Designing a minibinder against an HNH endonuclease motif protein

The target, a protein from Actinomycetes carrying an HNH endonuclease signature motif, has this sequence: MDIGRKTRSFPAGIRRILVARDRGCAFPGCARPPRHCDGHHIHHWAEGGRTSVDNAVLLCRHHHTL

The starting design, a 91-residue minibinder, has this one: SESDEKFYNSPAMKMLKKLNRILNKSLLAIFNGGKPSKEAVEKVTDKTIKKAEKLVKKAKFSKSQRMEAKALAKTVKNAKRLLEELIARNQ

Co-folded model of the target and the binder:
């Protein structure tokens, strides 16, 4: 699913895919489970990044701010 | 910013984004009811992923950029693993 730039937040359909793919925080060595993680734009939203599975990684709150 | 644009357009990130797009397009299709296909996993081999990881290792990235690139590389590997699992289950 790719909703372009409709929303900055990742809708449930995209999140379901990220959870199945990443199984938790994608930061190397991190073990935080999906409930502590949010979608992170690889190309940042503020810079024109799309809200899509191919532009997202699942990251915990600590690593999401990198 | 100019530094962020250089990062996202670097050879390492271009390659990782390409591999990620190929795999996740197939995952998205499956999650929307389509049939799994071997095409994506045939295009994105373990060798090409290793090549992308080598580009990350050689790149002149900041600490945060390097960690973001490594997270993307991990997600590419996870996408391939999940896609392979879904292909196997559909047979």
């Amino acid at each position: 699913m790719d909703i372009g730039r409709k929303t900055r937040s990742f809708p449930a359909g995209i999140r379901r895919i990220l959870v199945a793919r990443d199984r938790g925080c994608a930061f190397p060595g991190c073990a935080r489970p999906p409930r502590h993680c949010d979608g992170h734009h690889i190309h940042h939203w503020a810079e024109g990044g799309r809200t899509s599975v191919d532009n997202a990684v699942l990251l915990c709150r600590h690593h999401h701010t990198l | 910013s100019e530094s962020d644009e250089k990062f996202y357009n670097s050879p390492a990130m271009k390659m990782l984004k390409k591999l990620n797009r190929i795999l996740n397009k197939s995952l998205l299709a499956i999650f929307n009811g389509g049939k799994p296909s071997k095409e994506a996993v045939e295009k994105v081999t373990d060798k090409t992923i290793k090549k992308a990881e080598k580009l990350v290792k050689k790149a002149k990235f900041s600490k945060s950029q390097r960690m973001e690139a490594k997270a993307l590389a991990k997600t590419v590997k996870n996408a391939k693993r999940l896609l392979e699992e879904l292909i196997a289950r559909n047979q």

The site includes the target's helical residues R16, I17, A20, R21, D22 and E47, strand residues A56 and V57, and loop residues R23, A26, F27, P28, I42, H43, V53 and D54. The binder meets it mainly with helices 2 and 5, joined by helix 1. All structures and outcomes here are computer predictions, and none is a laboratory measurement. Every swap is made in the binder, on the running best.

1. Binder N78, in helix 5, rests against target R21, so what does N78Y do? The design ranks lower. The model cannot place it on the target with confidence, leaving no new contacts to read. The ring may be too bulky here.

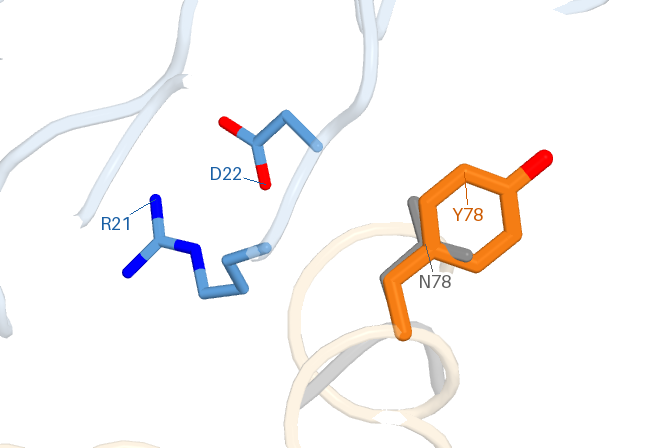
N78Y beside target R21 and D22, with the old side chain gray, the new one orange and the target's residues blue. Dashes in these pictures mark polar contacts in a single prediction; the discussion ignores those that don't recur across predictions.

2. Binder N24, in helix 2, hydrogen-bonds to target R21 and touches V53 and D54. How does N24D fare? It ranks lower, with an uncertain placement. Aspartate keeps the shape of asparagine but brings a negative charge, which target D54 plausibly repels.

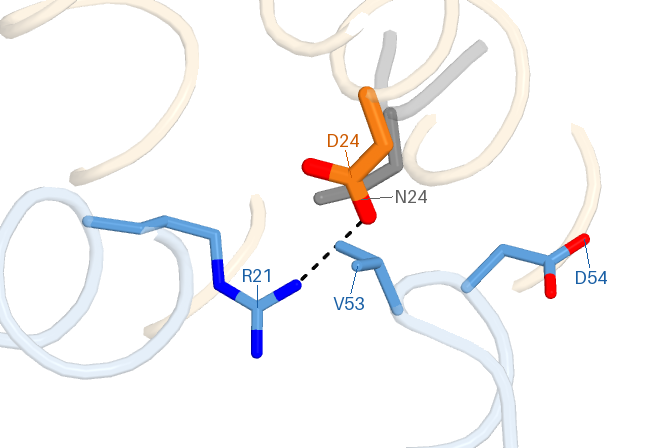
N24D with target R21, V53 and D54.

3. In helix 5, binder A71 and K74 both touch target A26, and K74 also hydrogen-bonds to the backbone of C25. What comes of A71E with K74R? The pair ranks far lower, and no reliable complex emerges. Glutamate may suit this largely nonpolar loop poorly, but either swap could be responsible.

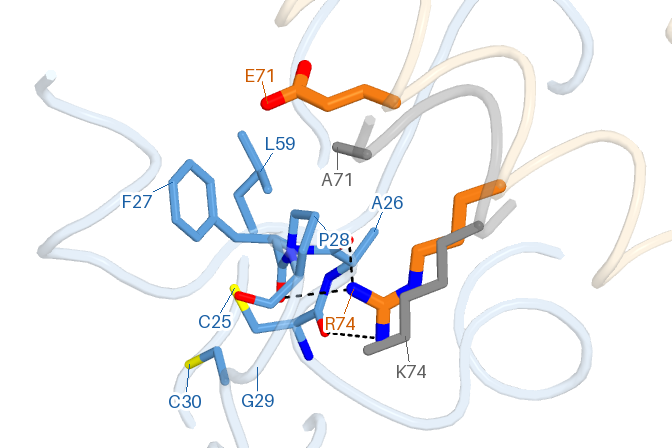
A71E and K74R near target C25, A26, F27, P28 and L59.

4. What if binder N78, lying against target R21, takes a histidine in N78H? The ranking falls a long way, and the binding arrangement is uncertain. Histidine is smaller than tyrosine yet does worse, so bulk alone is unlikely to explain this position.

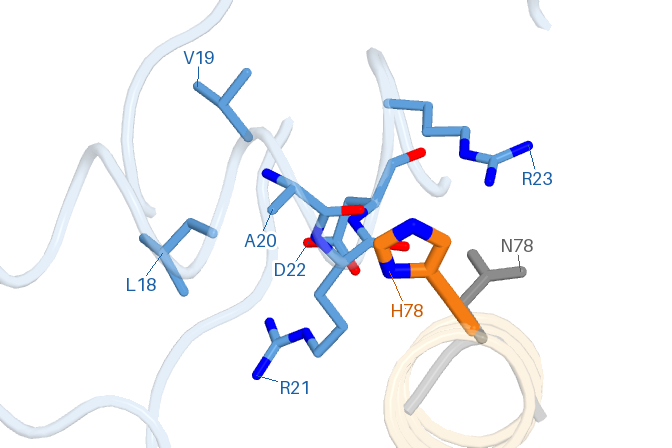
N78H laid onto the earlier design's pose, near target A20, R21, D22 and R23.

5. Binder L72, in helix 5, leans on target I42. Where does L72F land? It ranks lower, without a trustworthy position on the target. Both side chains are hydrophobic, so the likely difficulty is fitting a broad, rigid ring where leucine sat.

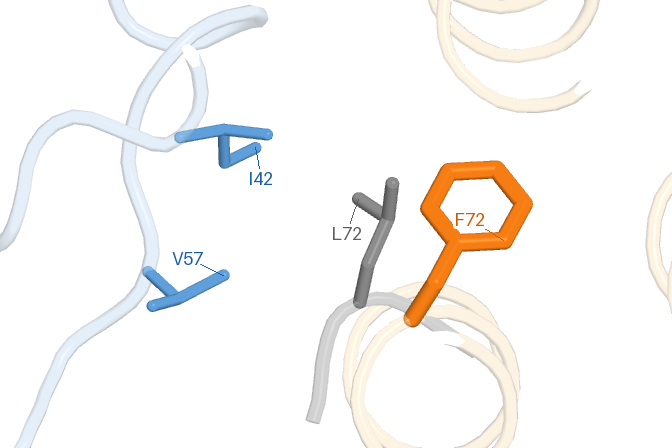
L72F laid onto the earlier design's pose, with target I42 and V57.

6. Binder L28, in helix 2, touches target M1. What follows from L28V? The design ranks higher and becomes the running best. Valine keeps M1 and adds target V53, perhaps because its compact, branched shape lets the helix settle differently. Elsewhere, binder E68 meets target H40, while binder A71 eases off A26 and K74 loses its bond to C25.

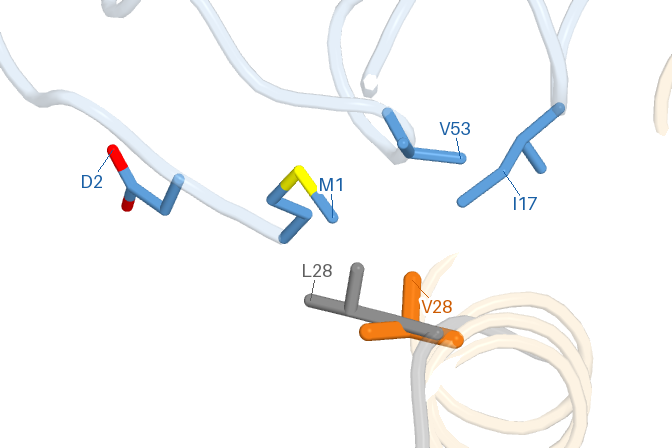
L28V with target M1, D2, I17 and V53.

7. Binder L27, in helix 2, lies against target R21. What happens with L27D? It ranks far lower, and the model finds no dependable placement. Although aspartate could pair with arginine, leucine probably serves to cover the hydrocarbon stem of R21, a job a short, charged group does poorly.

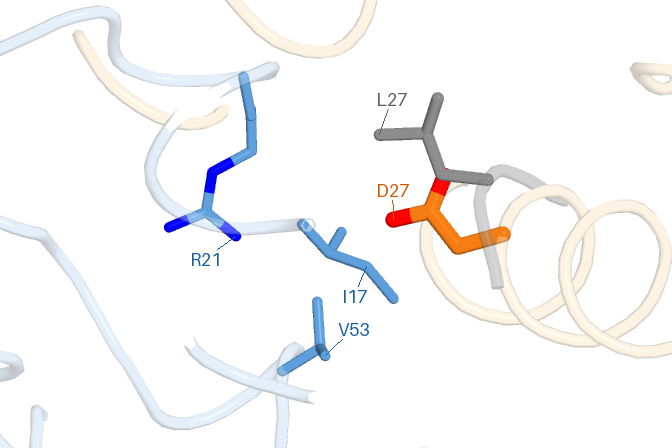
L27D laid onto the earlier design's pose, with target I17, R21 and V53.

8. How does N78D compare, given that binder N78 also touches target R21? This too ranks far lower, with the complex unresolved. The new charge may clash with nearby target D22. Since two rings and a similarly sized acid all lose ground, the position seems to favor a small, neutral polar group.

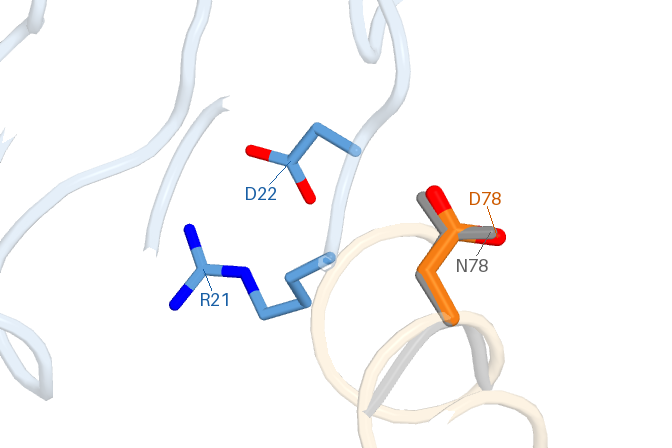
N78D laid onto the earlier design's pose, beside target R21 and D22.

9. Binder A71 now only grazes target A26 and V57. What is the effect of A71I? The design ranks far higher, and isoleucine joins V28 in the running best. It reaches target F27, V57 and L59, apparently filling a hydrophobic hollow that alanine left open. Binder T75 also gains a hydrogen bond to target R21, while E68 and K70 lose contacts.

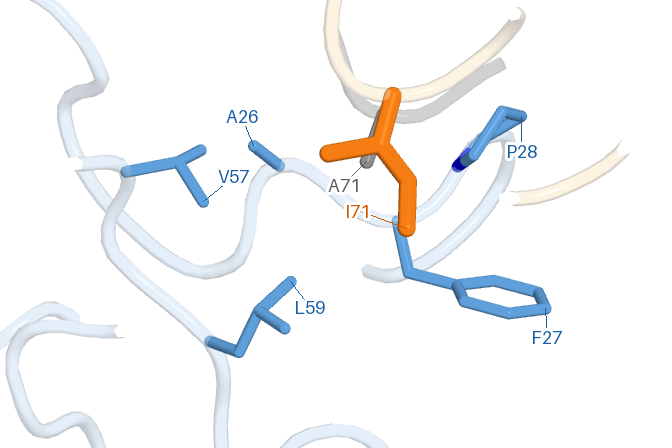
A71I among target A26, F27, P28, V57 and L59.

10. Binder N24 still hydrogen-bonds to target R21 beside V53 and D54. Does N24S change the ranking? It stays about level, and N24 is retained. Serine touches V53 and D54 but lacks the bond to R21, suggesting that this bond is dispensable when the side chain is small and neutral.

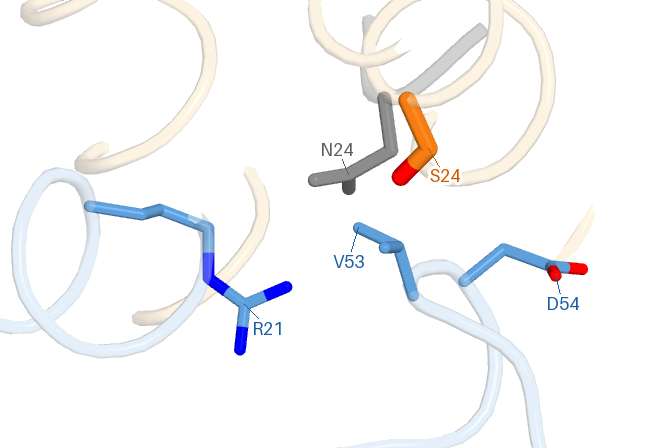
N24S with target R21, V53 and D54.

11. What about N24L with K74Y, where binder N24 meets target R21, V53 and D54, and binder K74 touches A26? Together they rank far lower. Leucine keeps V53 and D54 without the hydrogen bond, tyrosine stays on A26, and binder V28 loses target V53. Leucine may sit poorly against charged D54, but its effect cannot be separated from the tyrosine's.

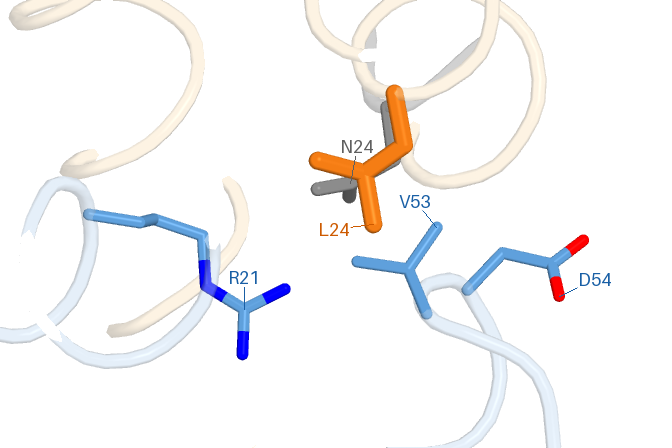
N24L with target R21, V53 and D54.

12. The binder's own R21, in helix 2, forms a salt bridge with target D54, while binder L82, in helix 5, touches target A20 and R21. How do R21E and L82D do together? They rank far lower. Binder D82 gains a salt bridge to target R23, but E21 faces D54 with a like charge, and binder T75 loses its hydrogen bonds. Repulsion is a plausible cause, though neither swap is tested alone.

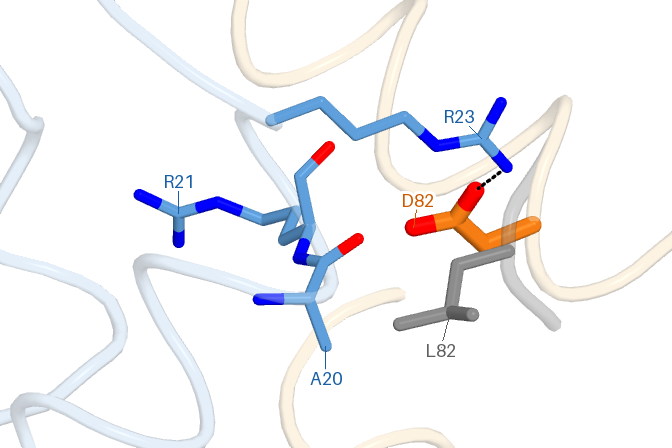
L82D near target A20, R21 and R23.

13. Binder F31, in helix 2, covers target R16, I17 and A20. What does F31Y make of this patch? The ranking hardly moves, and F31 stays. Tyrosine keeps R16 and I17 but loses A20, so the patch seems to tolerate a hydroxyl without rewarding it.

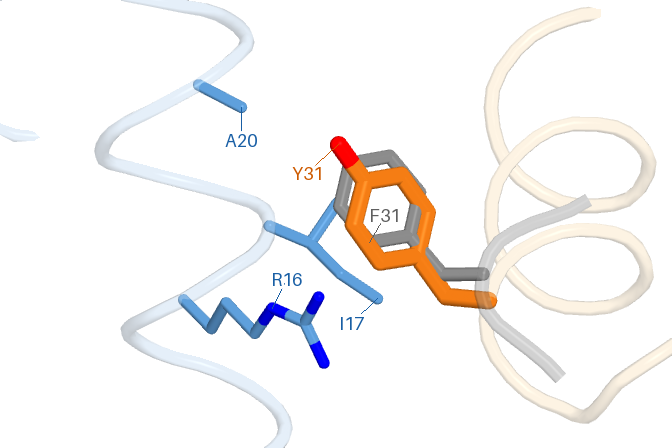
F31Y with target R16, I17 and A20.

14. What results when N24Y replaces the binder asparagine that meets target R21, V53 and D54? The design ranks far lower. Tyrosine keeps V53 and D54, touches target M1 and hydrogen-bonds to the backbone of M1 and D2. However, the bond to R21 goes, and binder L27, V28 and I71 each lose contact with a partner. The ring probably crowds the interface, despite its added contacts.

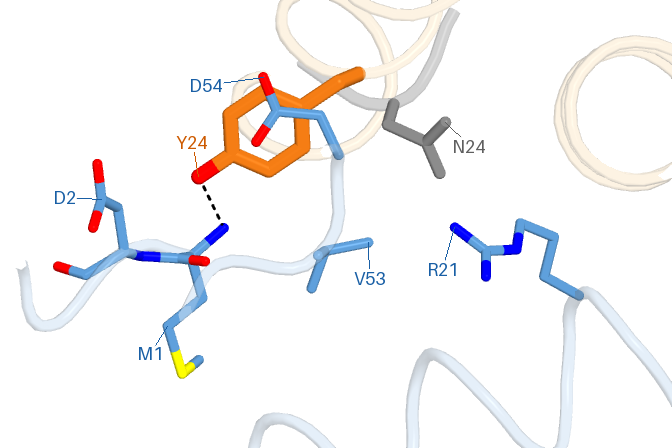
N24Y with target M1, D2, R21, V53 and D54.

15. Binder N20, in helix 2, hydrogen-bonds to the backbone of target D54. Does N20S make a difference? It ranks about the same and is not carried forward. Serine makes the same backbone bond, so either small polar residue appears adequate.

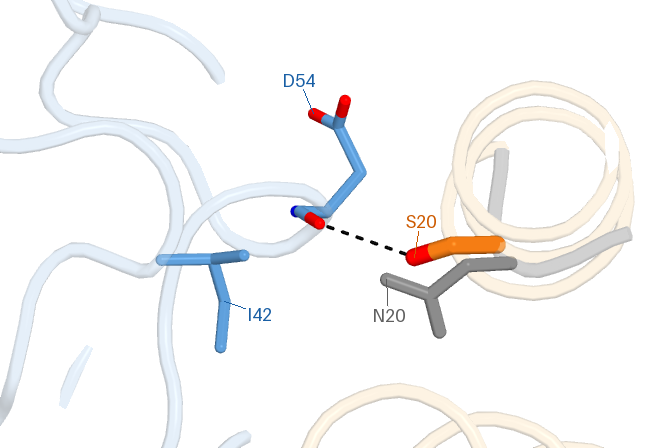
N20S near target I42 and D54.

16. With binder L82 resting on target A20 and R21, where does L82A rank? It comes out roughly even, and L82 remains. Alanine scarcely reaches either residue, while binder N78 gains a bond to target D22 and R81 meets target R23. Either leucine contributes little or these shifts compensate.

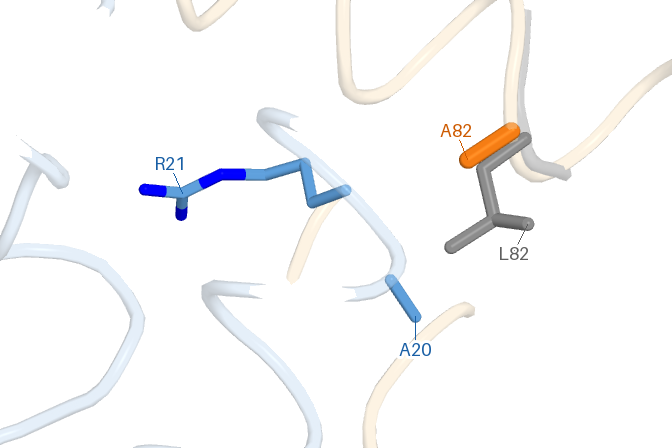
L82A beside target A20 and R21.

17. Binder Y8, in helix 1, touches target H43 and hydrogen-bonds to the backbone of I42. Binder T75, in helix 5, hydrogen-bonds to target R21 and D22 and touches V57. What do Y8Q and T75V bring? The pair ranks higher, and both enter the running best. Glutamine keeps only H43, while valine gives up threonine's bonds and nestles against R21, I42 and V57. Binder S1 and D4 gain hydrogen bonds to target E47 and H43, respectively, and I71 loses F27 and L59. Better hydrophobic packing may help, but neither swap can claim the credit alone.

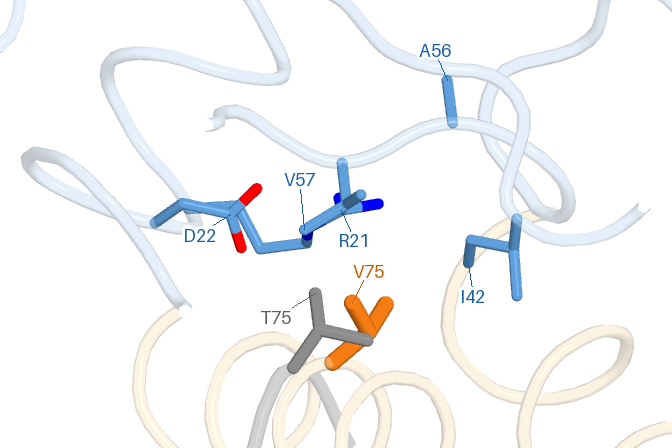
T75V among target R21, D22, I42, A56 and V57.

18. How does F31H behave where binder F31 spans target R16, I17 and A20? The ranking is essentially unchanged, so F31 is kept. Histidine touches only I17. Taken with the tyrosine result, this suggests that full coverage of the patch is unnecessary.

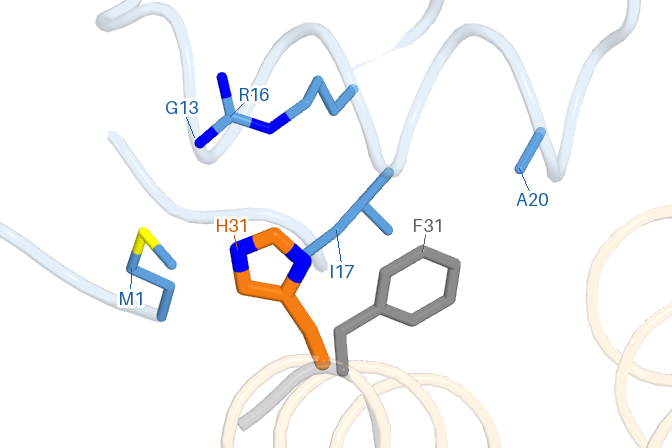
F31H near target R16, I17 and A20.

19. Binder N24 meets target R21, V53 and D54, and binder E85, in helix 5, forms a salt bridge with target R23. What is the outcome of N24F with E85R? The design ranks far lower. Phenylalanine adds target I14 and I17 but loses the bond to R21, and R85 puts a positive charge beside R23. Crowding, as inferred for tyrosine, and repulsion could each contribute.

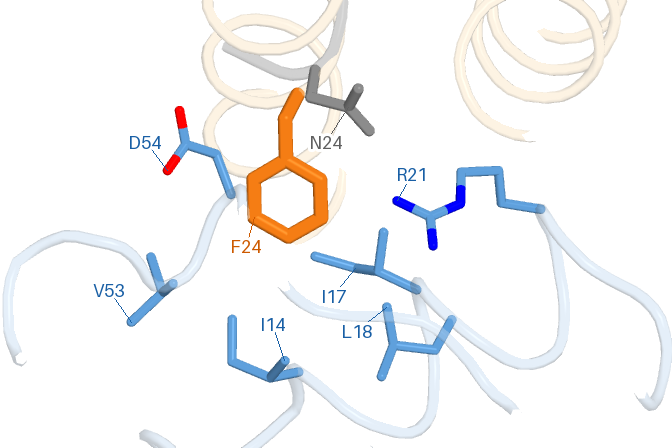
N24F among target I14, I17, L18, R21, V53 and D54.

The best design overall comes from trial 17 and carries Y8Q, L28V, A71I and T75V. It ranks far higher than the start, and its interface is predicted with confidence.

Its sequence is: SESDEKFQNSPAMKMLKKLNRILNKSLVAIFNGGKPSKEAVEKVTDKTIKKAEKLVKKAKFSKSQRMEAKILAKVVKNAKRLLEELIARNQ

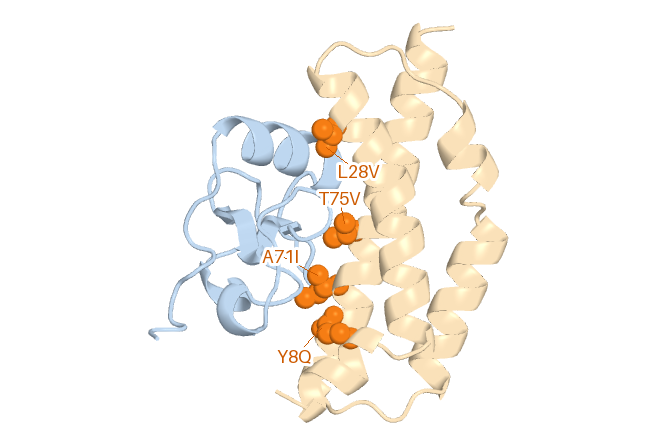
The final complex, with the target pale blue, the binder pale orange and the side chains that differ from the start as orange spheres.

What, then, does this target want? The predictions favor aliphatic side chains along the binder's helices 2 and 5. The clearest gain comes from isoleucine at 71, against target V57, followed by valine at 28, against V53. Leucine at 27 covers target R21, and leucine at 72 suits I42 better than phenylalanine does. Valine at 75 fits among target R21, I42 and V57, though it is supported only in combination with glutamine at 8.

Small, neutral polar residues are favored near target D54 and D22: asparagine or serine at binder positions 20 and 24, and asparagine at 78. Position 31 accepts all three rings tried, and 82 accepts leucine or alanine.

The predictions argue against aspartate at binder positions 24, 27 and 78, and against rings at 24, 72 and 78. They also lean toward keeping binder R21 positive near target D54 and binder E85 negative near target R23, although both charge reversals come paired with another swap.